The target is a helix-turn-helix domain-containing protein from Pseudomonadaceae.

Target sequence: MTNTSVPLRAQTQWFHVFRAMIDQGDVARIGPHAFTVYAVIKAHANFDHGLSKPGIQRISEQSGVSQAQVKRALGVLEKAGFIAKKKCGRSNHYTLREKVQVTQAGLPHTVVTWDYVPDRAQQTVTELKKAMIAGDLASTRTLNIERLNIQINLAGGNSQIDLGSLHTDLDRLPAGIRETLRRNLNRRSDLIHSSE

Starting minibinder: SVPRTEDNLYRLARRLRRMLARRKKEGEDVTVYVGPTYKPNVYNVTFYPKGGPIAIPFTLDEAINLLLDLLEQ

In silico complex, binder last:
């Protein structure tokens, strides 16, 4: 048996994709080319600091997406907030942006964002879960890179809470959309009350 | 009267995205997507304004009502 002197090897490294990216429609919005490009960029993230430095040709080869489509996909990803692109000389450096929406009683509460670092990925999710259990998202420093709409609501667990006073997040929507959304959320609350 | 089906939910979402894309030229930079959740009959309606997504779960019927109301603006 001559194989005992040569070690066996396999490529077993992996990374996550949050189900929220699919469930919340982000993948459908950015499209398959952009999602595939995102995956290639995420696979190139440095284990220790998260910077990803593949060139356009490397992304094209590994994604199966043409270089022209890769360039368009990078724009889509950046606009959607899933990468940050920084030009460094003749090449681009990328940071992957993770996003998780936190809800309370089925309603939007806050959006938590952070830079993806493979070495810290599991720790960051664990820290988010602990902060949610403690009810104290505002105090965590590991998740503060781009906190959007961080407002601690002291809802008493009652679904009848006035949505207009509960969620300042809705103020980021155009007024017409915000008012229509409030009416539909109130209609849902009124139906719950009526059926009891 | 719009049939209360998943296909019609996605069709309404596409119509709404086209309407919002026209309004982007007028300074309203927002879009919307719908997607399933792990719960049967529950869908996320996700708005993408500046500053990150706002995802709100609705039943199929509630989501259709919302999208119809938004299209009437």
């Amino acid at each position: 048996m001559t194989n005992t002197s040569v070690p066996l090897r396999a490529q077993t490294q992996w990374f996550h994709v949050f189900r929220a990216m699919i469930d919340q429609g982000d993948v459908a919005r950015i499209g398959p080319h952009a999602f595939t490009v995102y995956a290639v960029i995420k696979a190139h993230a440095n284990f220790d600091h998260g910077l990803s430095k593949p060139g356009i040709q490397r992304i094209s080869e590994q994604s199966g997406v043409s270089q022209a489509q890769v360039k368009r996909a990078l724009g889509v990803l950046e606009k959607a907030g899933f990468i940050a692109k920084k030009k460094c000389g003749r090449s681009n450096h990328y940071t992957l942006r993770e996003k998780v929406q936190v809800t309370q009683a089925g309603l939007p509460h806050t959006v938590v964002t952070w830079d993806y670092v493979p070495d810290r990925a599991q720790q960051t999710v664990t820290e988010l879960k602990k902060a949610m259990i403690a009810g104290d998202l505002a105090s965590t420093r590991t998740l503060n890179i781009e906190r959007l709409n961080i407002q601690i609501n002291l809802a008493g667990g009652n679904s009848q809470i006035d949505l207009g006073s509960l969620h300042t997040d809705l103020d980021r929507l155009p007024a017409g959309i915000r008012e229509t959304l409030r009416r539909n959320l109130n209609r849902r609350s009124d139906l719950i009350h009526s059926s009891e | 009267s719009v049939p209360r089906t998943e296909d019609n939910l996605y069709r309404l979402a596409r119509r709404l995205r086209r309407m919002l894309a026209r309004r982007k030229k007028e300074g309203e930079d927002v879009t919307v997507y719908v997607g399933p959740t792990y719960k049967p009959n529950v869908y996320n309606v996700t708005f993408y304004p500046k500053g990150g997504p706002i995802a709100i779960p609705f039943t199929l019927d509630e989501a259709i009502n919302l999208l119809l109301d938004l299209l009437e603006q």

Every structure and outcome here is computed rather than measured, with each effect judged by comparing predicted interfaces.

Q: What do I56A, E62D and D69F do to the starting binder?

A: The calculation strongly disfavors them, so the starting design remains the parent. There, binder Ile56 rests against target Leu181, Glu62 against target Arg188, and Asp69 bonds to target Asn184 and Arg187. The variant cannot be placed reliably, so damage from shorter side chains or the removed charge is only an inference.

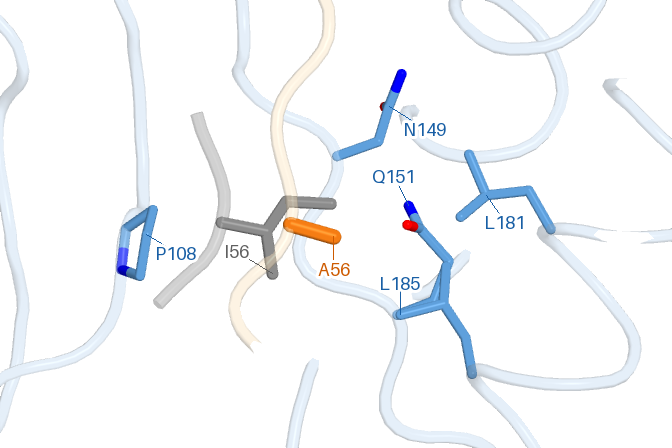
I56A near target Leu181 and Leu185, with the old side chain gray, the new one orange and target residues blue. Only one of the repeated predictions is pictured each time, with dashes for its possible hydrogen bonds; the discussion ignores those that don't recur across predictions.

Q: How do Y38Q, D69H and Q73Y fare?

A: They are disfavored, and the binder shifts. Its His69 still hydrogen-bonds to target Asn184 but lacks aspartate's salt bridge to Arg187. Binder Tyr73 loses glutamine's hydrogen bonds to target Gly176 and Thr180, while Gln38 only grazes target Arg97. The lost polar links plausibly explain the decline.

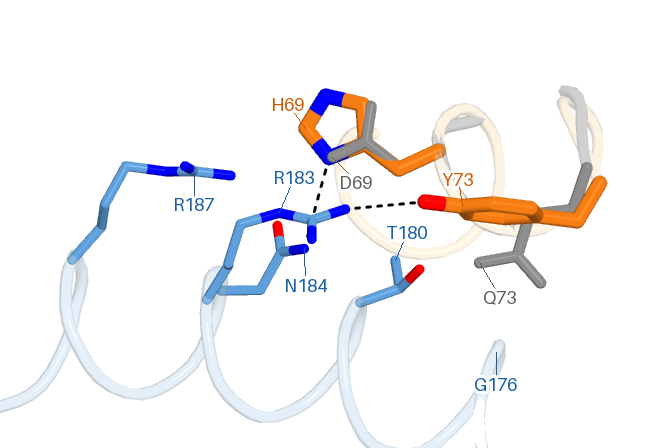
Q73Y and D69H near target Gly176, Thr180, Asn184 and Arg187, with the old binder overlaid on the new pose.

Q: What about I54M, L66S and L70F?

A: This step is heavily disfavored and yields no dependable pose. The parent's Ile54, Leu66 and Leu70 cover a hydrophobic target patch including Leu173, Ile177 and Leu181. Serine may cover too little, or the other replacements may fit poorly.

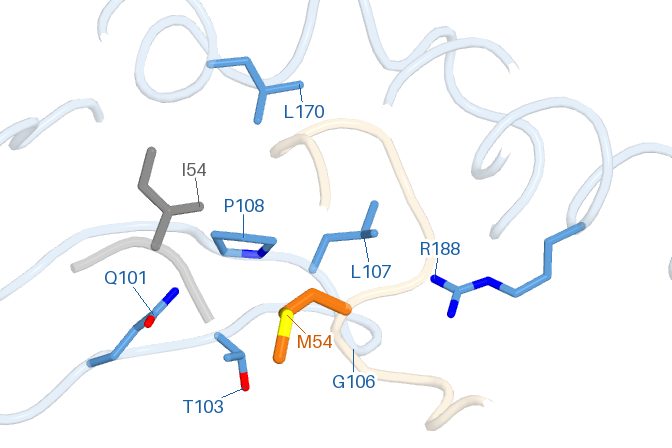
I54M near target Pro108 and Leu170, with the variant overlaid on the parent's pose.

Q: What follows from Y38G, Y48W, I56T and P57E?

A: The calculation favors this set, which becomes the parent. In a shifted pose, binder Trp48 lies against target Gly25, Asp26 and Arg29 and hydrogen-bonds to the Gln24 backbone, where tyrosine had no steady contact. Binder Glu57, which has the backbone NH that proline lacks, gains a backbone hydrogen bond with target Gly106. Binder Thr56 still meets target Leu181, and position 38 stays unengaged. Both new attachments may help, but neither is tested alone.

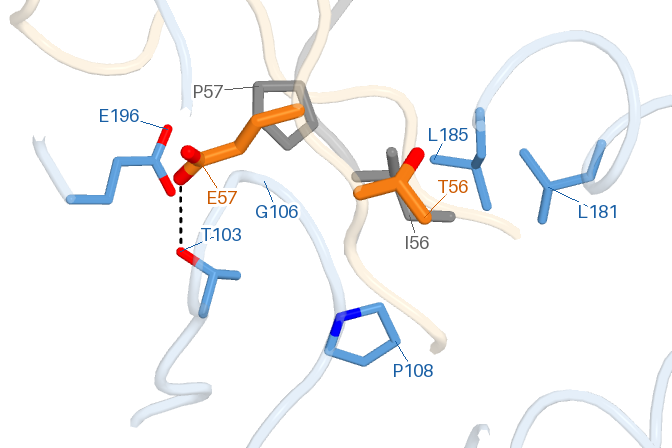
P57E and I56T beside target Thr103, Gly106 and Leu181.

Q: How do K39R, P49V and K50E compare with that parent?

A: They are favored and carried forward. Binder Arg39 forms a salt bridge with target Glu196, which lysine hardly reached. Binder Val49 keeps target Arg172 but leaves Leu173, and Glu50 retains the backbone bond to target Arg172. A negative charge may also suit that arginine better than lysine does.

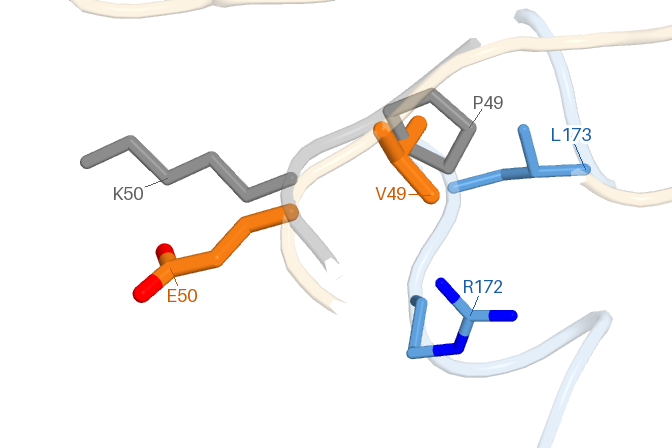
P49V and K50E beside target Arg172 and Leu173.

Q: What happens with V42K and A55G?

A: The pair is strongly disfavored. Binder Gly55 trades packing against target Gln101 for a backbone hydrogen bond, Lys42 finds no steady partner, and Glu57 loses its bond to target Thr103. Glycine may loosen the strand as well as removing contact surface.

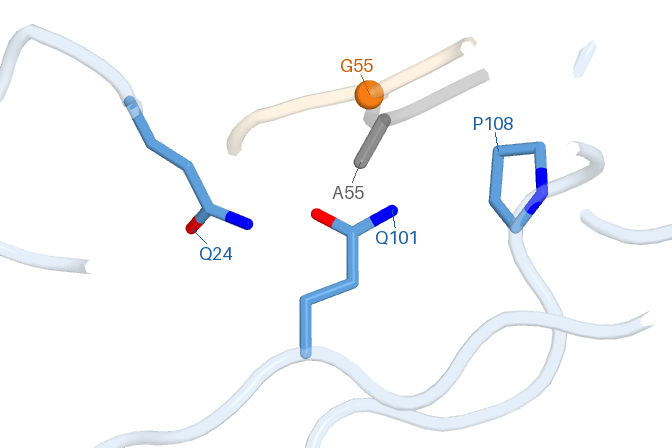
A55G near target Gln24, Gln101 and Pro108.

Q: And with I54V and E57L?

A: These are disfavored by a wide margin. The smaller binder Val54 keeps target Leu173 but gives up Asp169 and Arg172. Binder Leu57 meets target Pro108 and loses the bonds to Thr103 and Gly106. Hydrophobic contact seems a poor substitute here, although the shortening at 54 could also be responsible.

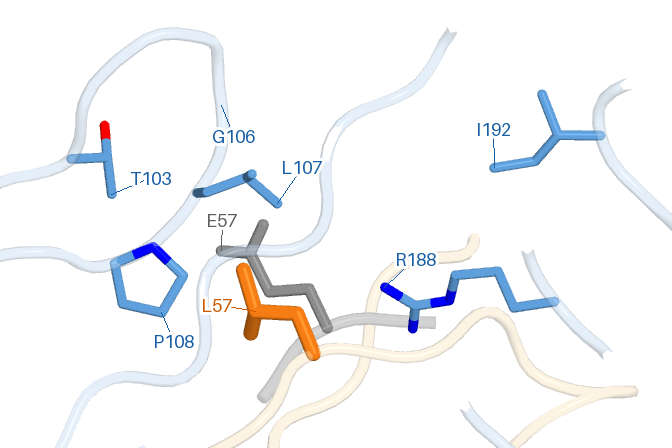
E57L near target Thr103, Gly106 and Pro108.

Q: What is the effect of T46S, G51E, I54V and T56H?

A: The calculation strongly disfavors them, and the pose moves. Binder Ser46 leaves target Gln24, Val54 again holds only target Leu173, and His56 switches from target Leu181 to Leu185. Binder position 51 moves its backbone bond from target Arg147 to Arg172. Thinner packing along the strands is a possible cause.

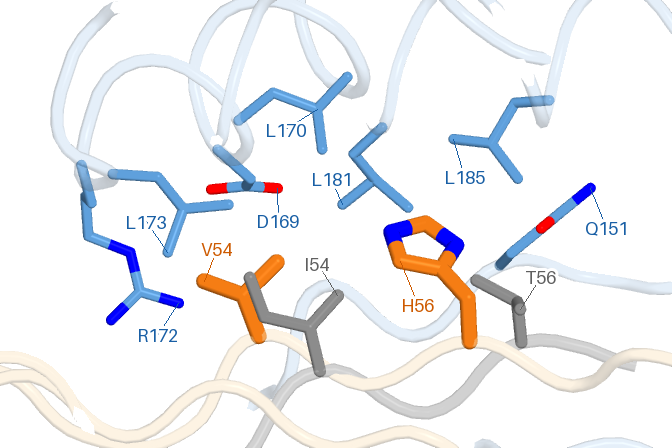
I54V and T56H near target Leu173, Leu181 and Leu185.

Q: Where do V49P, E57P and E62Q lead?

A: The result is heavily disfavored. Binder Pro49 regains target Leu173, but Pro57 loses the bonds to target Thr103 and Gly106, and Gln62 drops a bond to the target Ser189 backbone. Proline offers neither a polar side chain nor a backbone NH, which probably matters at 57.

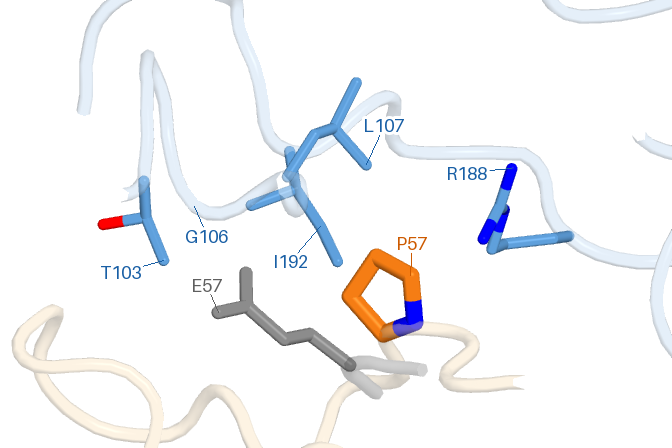
E57P near target Thr103, Gly106 and Leu107.

Q: How do Y33F, N44D and L66F turn out?

A: They are strongly disfavored. Binder Phe33 loses tyrosine's contacts with target Gly25, Ala28 and Arg29, and Asp44 moves from target Gln24 to Gln151 as the pose shifts. Binder Phe66 keeps leucine's partners, so the trouble may lie in releasing the target's Gln24 region.

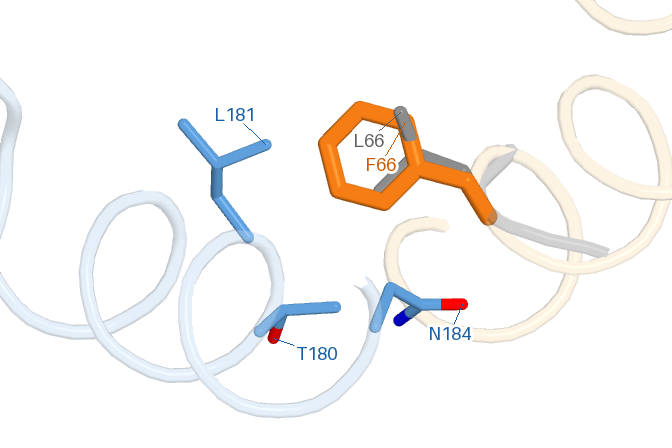
L66F near target Thr180, Leu181 and Asn184, with the old binder overlaid on the new pose.

Q: What comes of E28L, P36A, E62D and L66F?

A: The calculation disfavors them sharply. Binder Ala36 scarcely reaches target Asp23, and the shorter Asp62 loses the bond to target Ser189. Binder Leu28 and Phe66 keep the old partners, yet Phe47 leaves target Leu181. A bulkier residue at 66 might disturb neighboring packing.

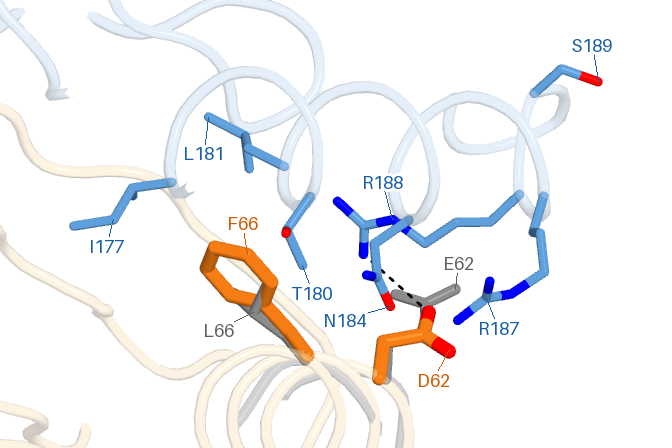
L66F and E62D near target Leu181, Asn184, Arg188 and Ser189.

Q: What do A55V and D61S do?

A: This step is favored and gives the new parent. Binder Val55 reaches target Gln24 and Thr103 as well as alanine's partner, Gln101. Binder position 61 has no steady contact either way, so valine, a branched residue suited to strands, is the likelier contributor. Binder Arg39 loses its salt bridge to target Glu196, suggesting that link is dispensable.

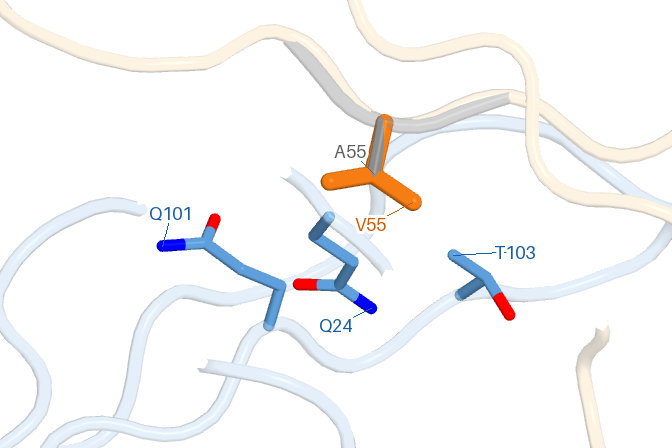
A55V beside target Gln24, Gln101 and Thr103.

Q: How about N44L and E62W?

A: Together they are strongly disfavored. Binder Leu44 cannot make asparagine's side-chain hydrogen bond to target Gln24, and Trp62 meets target Arg187 instead of Arg188. The binder shifts and sheds contacts with target Asp23 and Ala28, which either mutation could provoke.

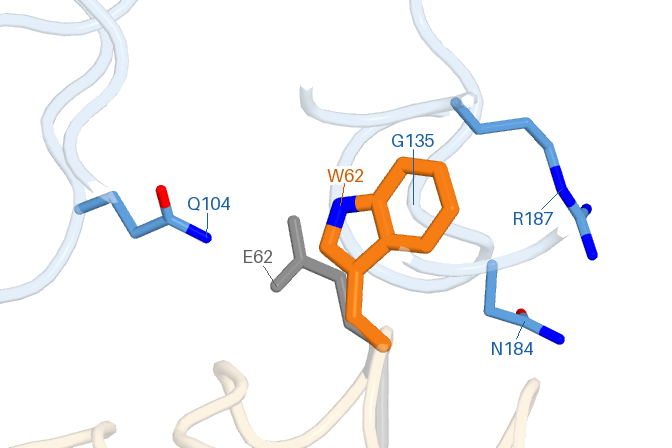
E62W near target Asn184 and Arg187, with the old binder overlaid on the new pose.

Q: What results from P53W and E62Q?

A: The calculation heavily disfavors the pair. Binder Trp53, replacing a proline with only glancing contacts, engages target Gly25, Asp26 and Arg29. It may compete with binder Trp48, which, like Asn44, loses its bond to target Gln24. Binder Gln62 stays against target Arg188 but without a complementary charge.

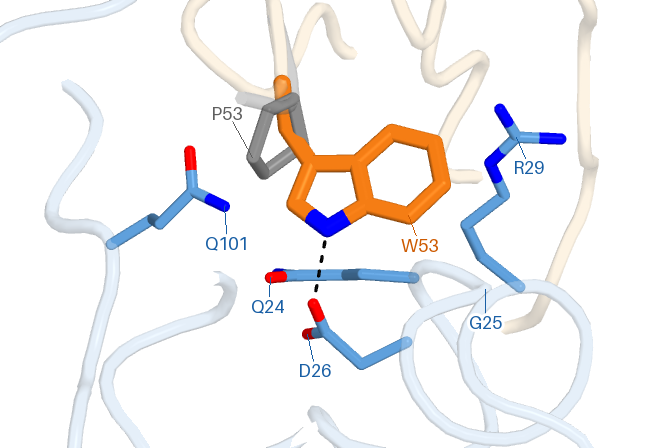
P53W near target Gly25, Asp26 and Arg29.

Q: How do E57Q and E62K fare?

A: They are disfavored by a large margin. In a shifted pose, binder Gln57 loses the bonds to target Thr103, Gly106 and Arg188, and Lys62 only brushes that arginine. Removing acids and adding a positive charge near it probably works against predicted binding.

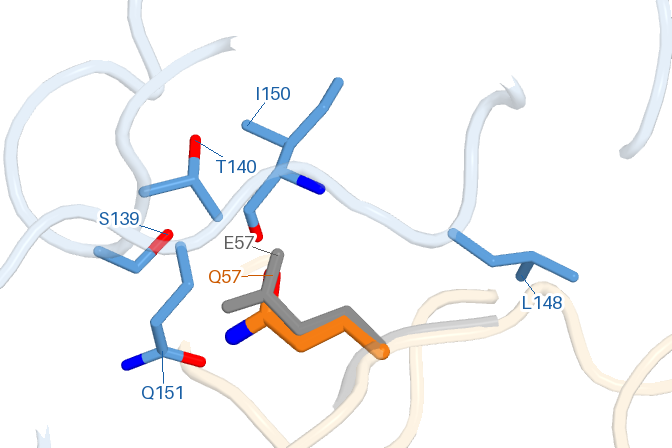
E57Q near target Ile150 and Gln151, with the old binder overlaid on the new pose.

Q: What happens with V30M, G51D and L66S?

A: The variant is strongly disfavored and cannot be placed with confidence. The parent's Val30 touches target Pro174 and Ile177, its Gly51 backbone bonds to target Arg147, and its Leu66 covers target Thr180, Leu181 and Asn184. L66S again accompanies an uncertain pose, suggesting serine is too small and polar, though it is never tested alone.

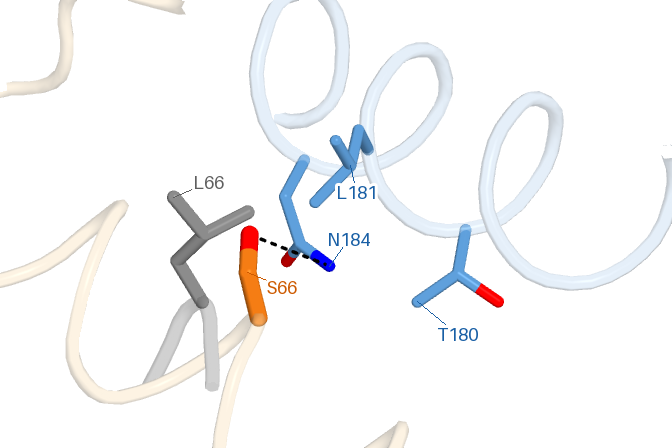
L66S near target Thr180, Leu181 and Asn184.

Q: And with T46I, G51P, I54F and F58W?

A: The calculation disfavors them. Binder Phe54 spreads onto target Pro108, Ile150, Leu170 and Leu181, while binder Ile46 and Trp58 keep the old partners. However, binder Pro51 loses the bond to target Arg147, Val55 leaves target Gln24, and Thr56 leaves target Leu181. The ring's wider reach apparently fails to offset these losses.

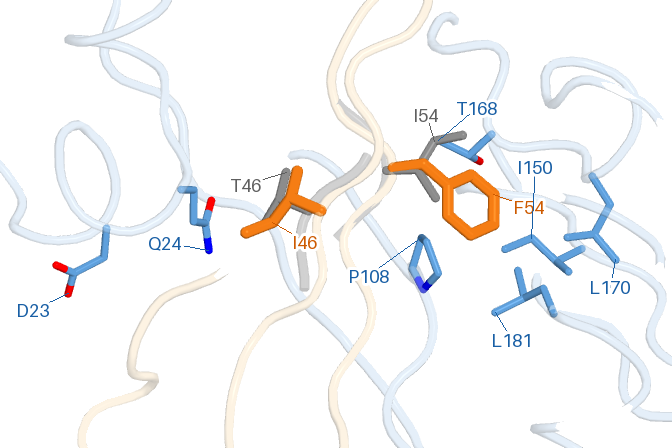
I54F and T46I near target Gln24, Pro108, Ile150 and Leu170.

Q: What is the effect of W48Y, T56V, E57P and N65D?

A: They are strongly disfavored. Binder Tyr48 bonds to target Gln24 and Asp26 but no longer covers Gly25. Binder Val56 moves from target Leu181 to Ile152, and position 65 stays peripheral. Binder Pro57 again forfeits the bonds to target Thr103 and Gly106, a likely contributor.

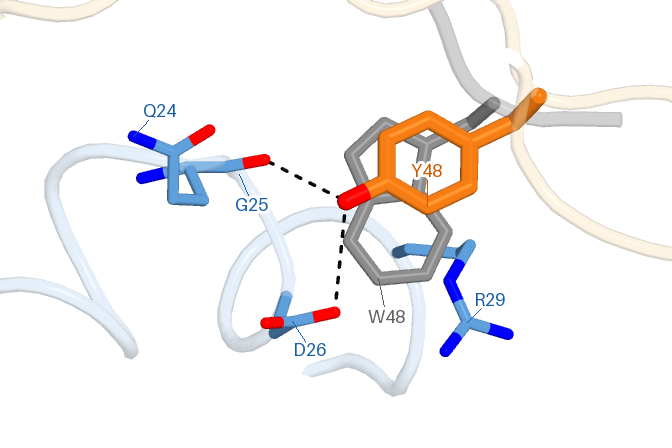
W48Y beside target Gln24, Gly25, Asp26 and Arg29.

The best design, strongly favored over the start and with a confidently predicted interface, carries Y38G, K39R, Y48W, P49V, K50E, A55V, I56T, P57E and D61S.

Final sequence: SVPRTEDNLYRLARRLRRMLARRKKEGEDVTVYVGPTGRPNVYNVTFWVEGGPIVTEFTLSEAINLLLDLLEQ

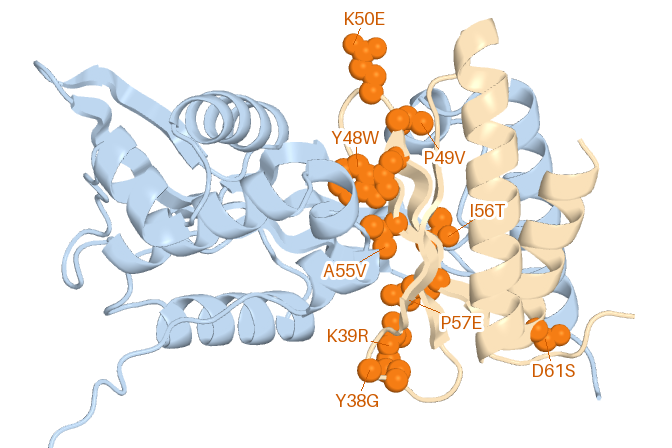
The final complex, with the target pale blue, the binder pale orange and side chains that differ from the start as orange spheres.

The predictions favor a binder that covers the target's hydrophobic Leu173, Ile177 and Leu181 patch, here using Phe47, Ile54, Phe58, Leu66 and Leu70. Along the binder's helix, they prefer acidic Glu62 and Asp69 facing target Arg188 and Arg187, and polar Gln73 bonding to target Gly176 and Thr180.

They also favor engaging the target from Gln24 to Arg29 with aromatic Tyr33 and Trp48 and hydrogen-bonding Asn44, and from Gln101 to Gly106 with branched Val55 and with Glu57, which bonds through both side chain and backbone.

Because mutations come in groups, preferences at single positions remain inferences. On that basis, the predictions argue against glycine at binder position 55, proline or leucine at 57, shortening Ile54, a large ring at 53, serine or phenylalanine at 66, and replacing the acids that face the target's arginines.